The target was an HTH marR-type domain-containing protein from Bacilli: MSFQNGFFHHNLQFSRSFTKKLNEQLAKVDLFHSQWSIVYYLYQFGCSTLVEISTYLDVEKPTVTRTVNRLEELDLIEQIPGKDKRERRIQLTESGLRTYQEAKKVVEEFELQLMSGLAEEDREATLRTLIFLKEKLKQ

The starting design was a 64-residue minibinder: DEFLDDYVKEAREFLEFNFGNFIDQFESEEALRDYVKKNIKNDEDFDRFIEEVMEAYLAAIKAQ

The predicted pose of the binder on its target:
Amino acid sequence: MSFQNGFFHHNLQFSRSFTKKLNEQLAKVDLFHSQWSIVYYLYQFGCSTLVEISTYLDVEKPTVTRTVNRLEELDLIEQIPGKDKRERRIQLTESGLRTYQEAKKVVEEFELQLMSGLAEEDREATLRTLIFLKEKLKQ
Amino acid sequence: DEFLDDYVKEAREFLEFNFGNFIDQFESEEALRDYVKKNIKNDEDFDRFIEEVMEAYLAAIKAQ
């Protein structure tokens, strides 16, 4: 397609710029985008394995493991004792839940500002396109 | 040398996951590879690299 350079190029540039700006906001609560992604996942889905997180985020398990280890050092997540010894199962601590609530406010404010002035039809159409393309990459 | 490729791949993905790309920290894949070859011999070195990069990144943000 003759527009390939523009479409996918801008999507990649947007992703890079978004992550950078989100990190700037998350610095207010001492988090990185990567850490927020895992904290958000655990809030939404509860106790989970590293493989489940890796699959959902589409990030290699070693990278997830290192991020989880850091979150554990920060006391934002904990392992569930007595479960399958071969797979770590993790969940938010009470401190992790409080950090989630603080970070959520920062993220939502940033997202609202970023979306300001965008027509709802354009947002919805863009989301449909991204979901369609993401599903096609799985095939 | 057999571990070098694994550490380069892991470092690249770590930087991309945390910062959105690796270019802001390293000008090229070759520069990243040269750094890893020189400085990362084991997992302890890798953990130190992670801590240093994250700390430097936060310091740069807060200085803005």

The site combined nonpolar and charged surfaces. The binder's helix 1 lay against target S34, V59 and T63, while its helix 3 ran past target N23 and F32. Target R66 paired with three binder carboxylates, E10, D43 and D47. All structures and outcomes here were computed, with no measured affinities behind them. Each step made replacements in the best binder so far, called the parent sequence.

## Step 1: Helix 1 and the following loop

With E10W/E13R/F19Q/N21A, the binder was predicted to hold the target far less firmly. E10 had formed a salt bridge with target R66, while E13, F19 and N21 had touched target E60, F32 and R16, respectively. Losing the bridge and an aromatic contact may have hurt, but no reliable pose emerged to show it.

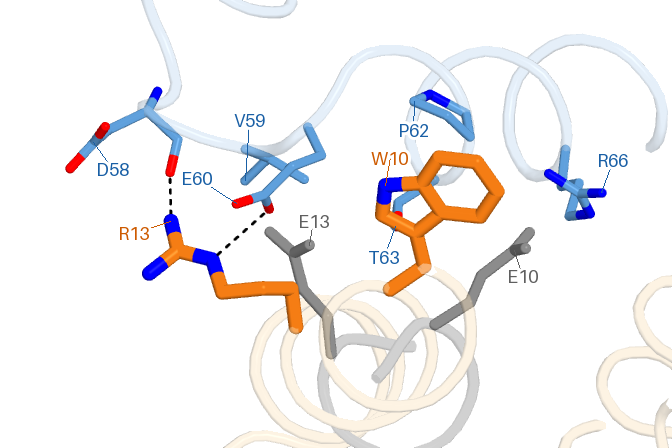
E13R and E10W near target E60, P62, T63 and R66, with old side chains gray, new ones orange and target residues blue. In every panel, a dashed line is a polar contact in that particular model; the text counts only contacts that most of the models share.

## Step 2: Positions 17 and 18

Against the parent sequence, the F17Y/N18D variant lost on predicted affinity. In helix 1, D18 kept the hydrogen bonds to target N23 and S34. Y17 gained target H33 but gave up target L57, T63 and T67, and binder I50 left target R66. Either the altered packing or the new charge could have been responsible.

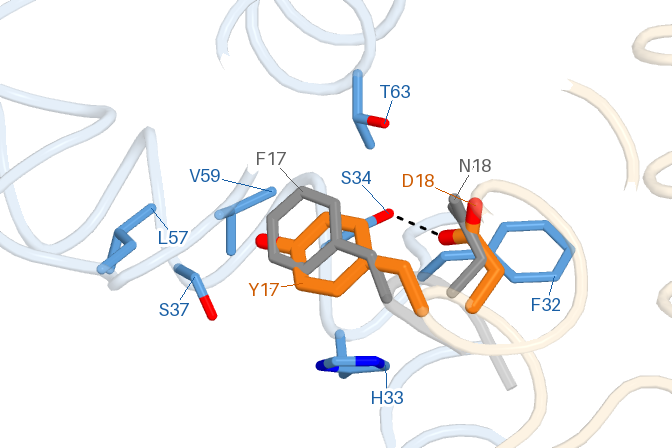
F17Y and N18D beside target H33, S34, L57, V59 and T63.

## Step 3: Positions 17 and 61

Next came F17Y/I61R, which worsened modelled binding. F17 had nestled among target S34, V59 and T63, and I61, in helix 3, had rested on target N23 and E24. The variant could not be placed with confidence, leaving each replacement's share unresolved.

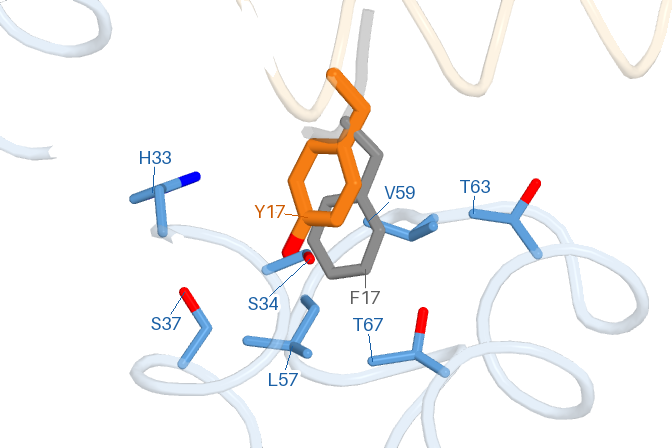
F17Y among target H33, S34, V59, T63 and T67.

## Step 4: A glycine and a ring

When G20N/F46T was made, predicted binding fell steeply, and the pose became uncertain. Loop residue G20 had only grazed target R16 and T19, whereas F46 in helix 3 had lain against target R66. Asparagine may have crowded the turn, or threonine may have been too small to support the arginine.

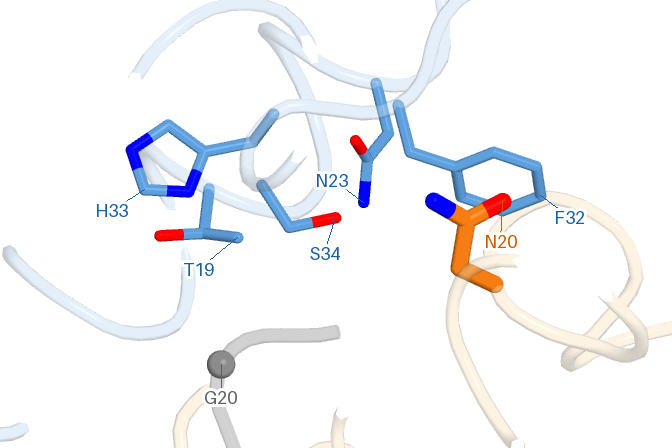
G20N near target T19, N23 and F32, with the variant laid onto the earlier design's pose.

## Step 5: Two shorter side chains

The computed verdict on K37A/I61V was that it stabilized binding. Position 61 traded target N23 and E24 for target A27, a small nonpolar partner suited to valine. Position 37, in helix 2, had no lasting target contact before or after. The contacts did not clearly explain the gain, but both replacements entered the parent sequence.

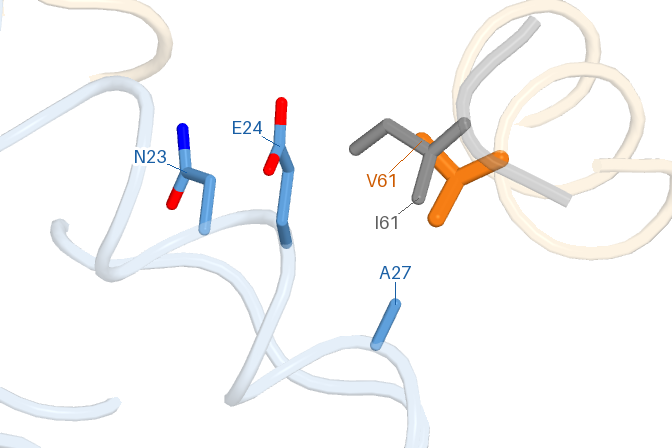
I61V beside target N23, E24 and A27.

## Step 6: A ring and three acids

In this model, F17N/D24A/E51K/E55H appeared to leave the binder much worse at binding, with no dependable pose. It removed the ring lying on target S34, V59, T63 and T67, along with the salt bridge from loop residue D24 to target K20. These losses plausibly mattered more than those of E51 and E55, which had only brushed target R70.

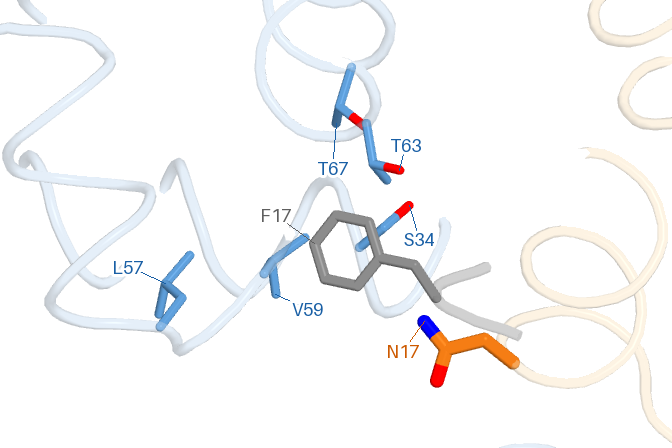
F17N among target S34, L57, V59, T63 and T67.

## Step 7: Acid to amide at 55

With E55Q, the binder was predicted to hold the target less firmly. Both side chains at this helix 3 position made only glancing contact with target R70. Longer-range attraction to the arginine may have favored glutamate, although the contacts showed no difference.

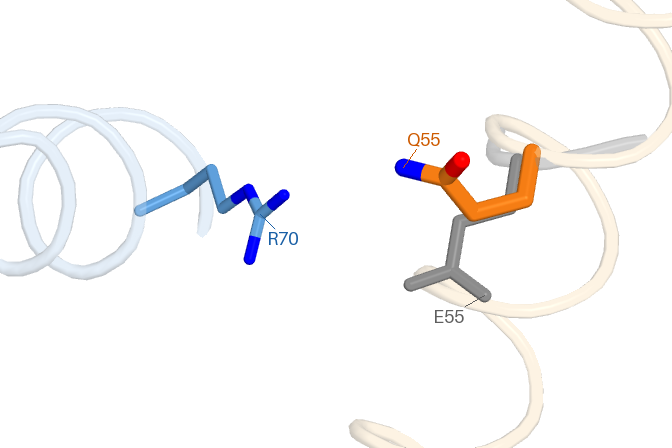
E55Q near target R70.

## Step 8: Methionine at 58

The L58M variant beat the parent sequence on predicted affinity and took its place. In helix 3, leucine had touched target A27 and F32; methionine kept both and reached target D30. Nearby, binder V61 shifted from target A27 to E24. The longer, unbranched side chain probably followed this surface more closely.

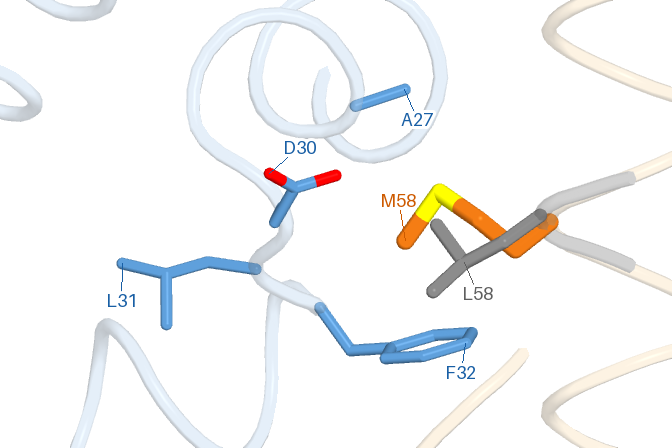
L58M against target A27, D30, L31 and F32.

## Step 9: Helices 1 and 3

The next case, F19L/D43K/I50L/V61I, improved modelled binding and was carried forward. L19 and L50 preserved contacts with target F32 and R66, respectively, and the restored I61 spanned target N23, E24 and A27. K43 exchanged a salt bridge for a like charge near target R66.

Elsewhere, binder F14 gained packing against target R66 as E10 lost it, binder N18 settled against target S34, and binder F17 left target T67. The new packing may have outweighed the repulsion, but no single replacement could be credited.

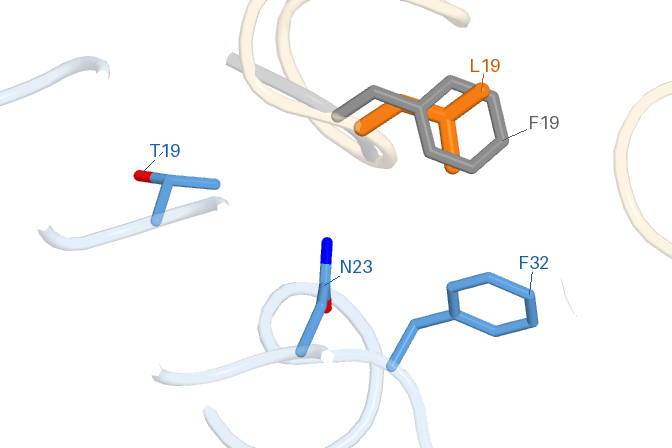
F19L near target T19, N23 and F32.

## Step 10: Amide to acid at 21

When N21D was made, predicted binding stayed about the same, and the parent sequence was retained. The loop asparagine had skimmed target R16 and K20, whereas aspartate lay against R16 and formed a salt bridge. The cost of drawing both charges out of water may have cancelled their attraction.

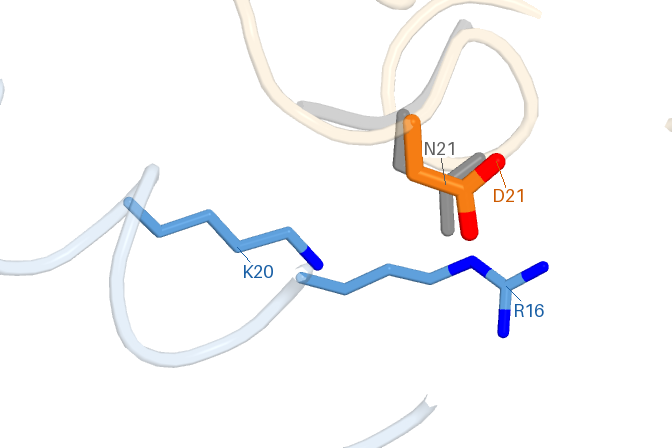
N21D beside target R16 and K20.

## Step 11: Two loop aspartates

The computed verdict on N21D/E27D was roughly neutral for binding. D21 again bridged to target R16, while position 27 made no steady target contact with either acid. The added ion pair again brought no evident benefit, and neither replacement was kept.

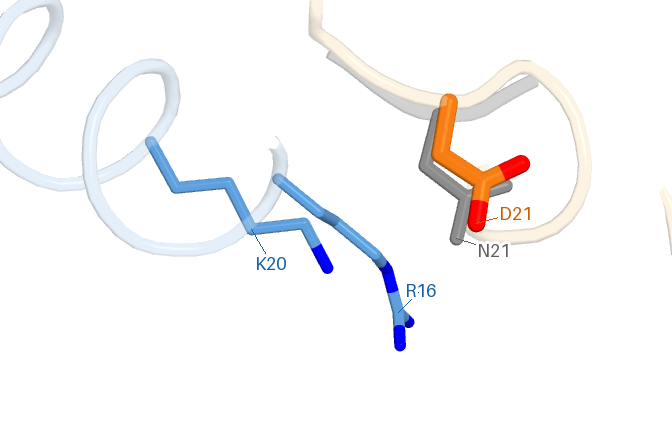
N21D with target R16 and K20 alongside.

## Step 12: Position 17 and the loops

In this model, F17Y/I23L/Q25V/K41R appeared to leave the binder better at binding, and it became the parent sequence. Y17 kept the contacts F17 had by then: a backbone hydrogen bond to target H33 and packing against target H33, S34, V59 and T63. The three loop positions had no lasting target contacts.

Binder E16 gained a salt bridge to target R16 and binder E10 reached target P62, while binder N18 and L19 lost packing against target S34 and F32, respectively. Since tyrosine had featured in two unsuccessful variants, the outcome seemed to depend on the residues accompanying it.

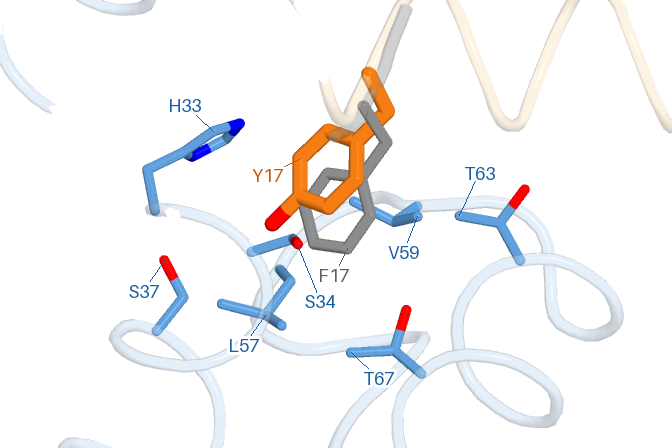
F17Y surrounded by target H33, S34, V59 and T63.

## Step 13: Positions 21, 29, 54 and 58

With N21G/E29I/M54K/M58L, the binder was predicted to hold the target far less firmly, and its placement was unresolved. N21 had touched target R16, while E29 in helix 2 had no steady partner on the target. Both methionines had covered target F32, so introducing a charge there and undoing step 8 were the likeliest causes.

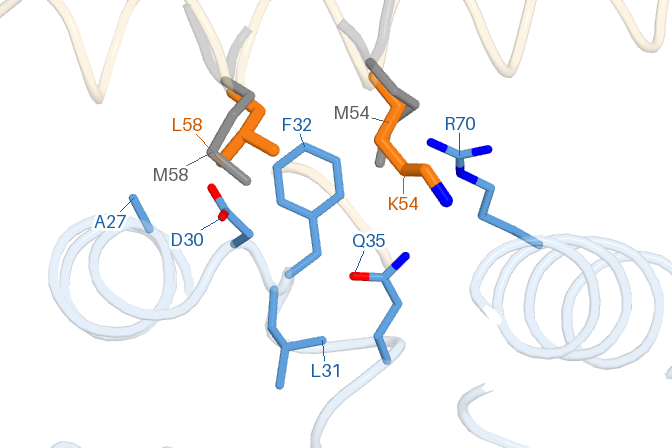
M58L and M54K near target A27, D30, L31 and F32.

## Step 14: Positions 13, 17, 46 and 50

Against the parent sequence, E13Q/Y17K/F46I/L50F lost heavily on predicted affinity and gave no trustworthy pose. E13Q removed a like charge near target E60, but Y17K took away the ring beside target S34 and V59. The other two reshaped the helix 3 surface under target R66. Disrupted packing probably overwhelmed any electrostatic relief.

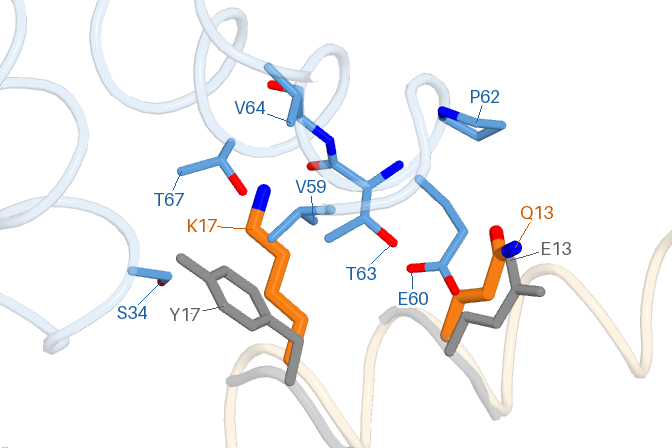
Y17K and E13Q near target S34, V59, E60 and T63, with the variant superimposed on the earlier design's pose.

## Step 15: Along helix 1

Then came E10D/E13R/F14Y/Y17A, which greatly worsened modelled binding. R13 formed a salt bridge with target E60, and Y14 stayed against target T63 and R66. However, the shorter D10 lost target P62 and R66, and A17 retained only the backbone hydrogen bond to target H33.

Binder N18 and L19 gained some packing, but the hydrogen bond to target S34 and the bridges to target R16 and K20 disappeared. One new charge pair apparently could not offset such widespread losses.

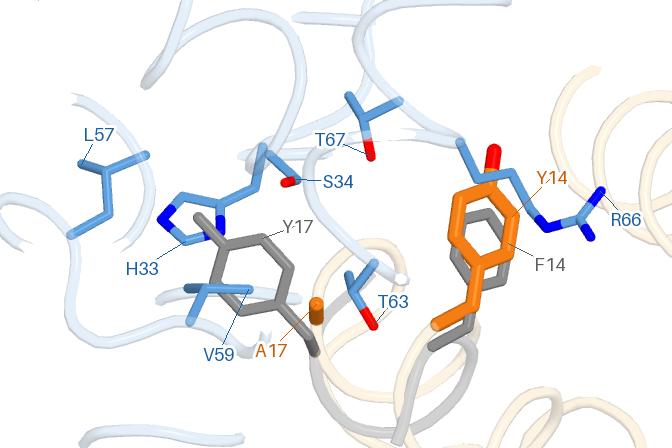
Y17A and F14Y beside target H33, S34, V59, T63 and R66.

## Step 16: Position 21 and the tip of helix 3

When N21Y/M58L/I61N/K62F was made, predicted binding dropped sharply, leaving no credible pose. N21 had touched target R16, M58 and I61 had covered the patch around target A27, and K62 had paired with target D30. Placing a polar group at a packing position and a ring in place of the charge probably mismatched this surface.

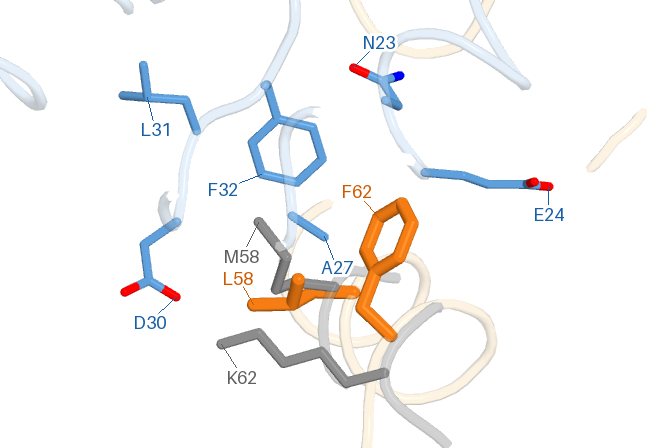
M58L and K62F near target A27, D30, L31 and F32.

## Step 17: Positions 19, 46, 52 and 54

The computed verdict on L19F/F46L/E52R/M54K was strongly destabilizing for binding. F19 regained target F32, L46 and K54 still touched target R66 and F32, respectively, and position 52 remained without a steady contact. Binder E51 even lost its like-charge neighbor, target E73. The contacts did not explain the loss, although lysine beside a nonpolar ring was suspect, as in step 13.

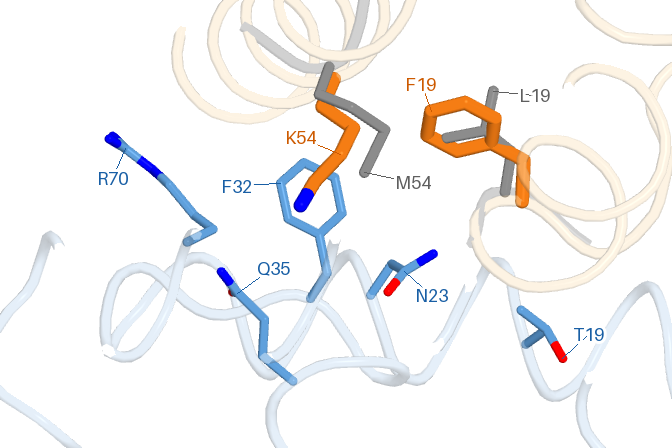
L19F and M54K near target T19, N23, F32 and R70.

## What the target favored

The best design overall came from step 12. It carried F17Y/F19L/I23L/Q25V/K37A/K41R/D43K/I50L/L58M, had a confidently modelled interface, and was predicted to bind far better than the start.

Its sequence was: DEFLDDYVKEAREFLEYNLGNFLDVFESEEALRDYVAKNIRNKEDFDRFLEEVMEAYMAAIKAQ

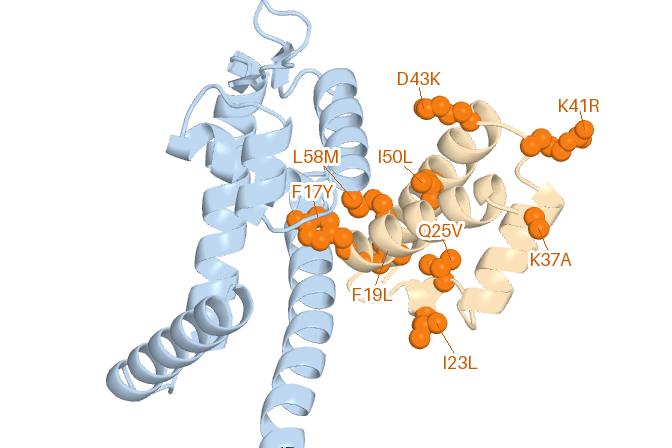
The whole final complex, with the target pale blue, the binder pale orange and the side chains that differ from the start as orange spheres.

On binder helix 1, the predictions favored an aromatic ring at 17, either phenylalanine or tyrosine according to context, against target S34, V59 and T63. Beside it, binder N18 supplied hydrogen bonds. Around target R66 they favored acids at binder positions 10 and 47, with nonpolar support from 14, 46 and 50. Further along helix 3, the preferred design had methionines at 54 and 58 over target F32, a branched nonpolar residue at 61 and lysine at 62 opposite target D30. Only the preferences for methionine over leucine at 58 and glutamate over glutamine at 55 were isolated by single replacements.

The predictions disfavored variants with a nonaromatic residue at 17, lysine at 54 or a smaller side chain at 46, though each came with other changes. An added salt bridge did not by itself improve predicted binding, and preserving close nonpolar packing appeared to be the safer course.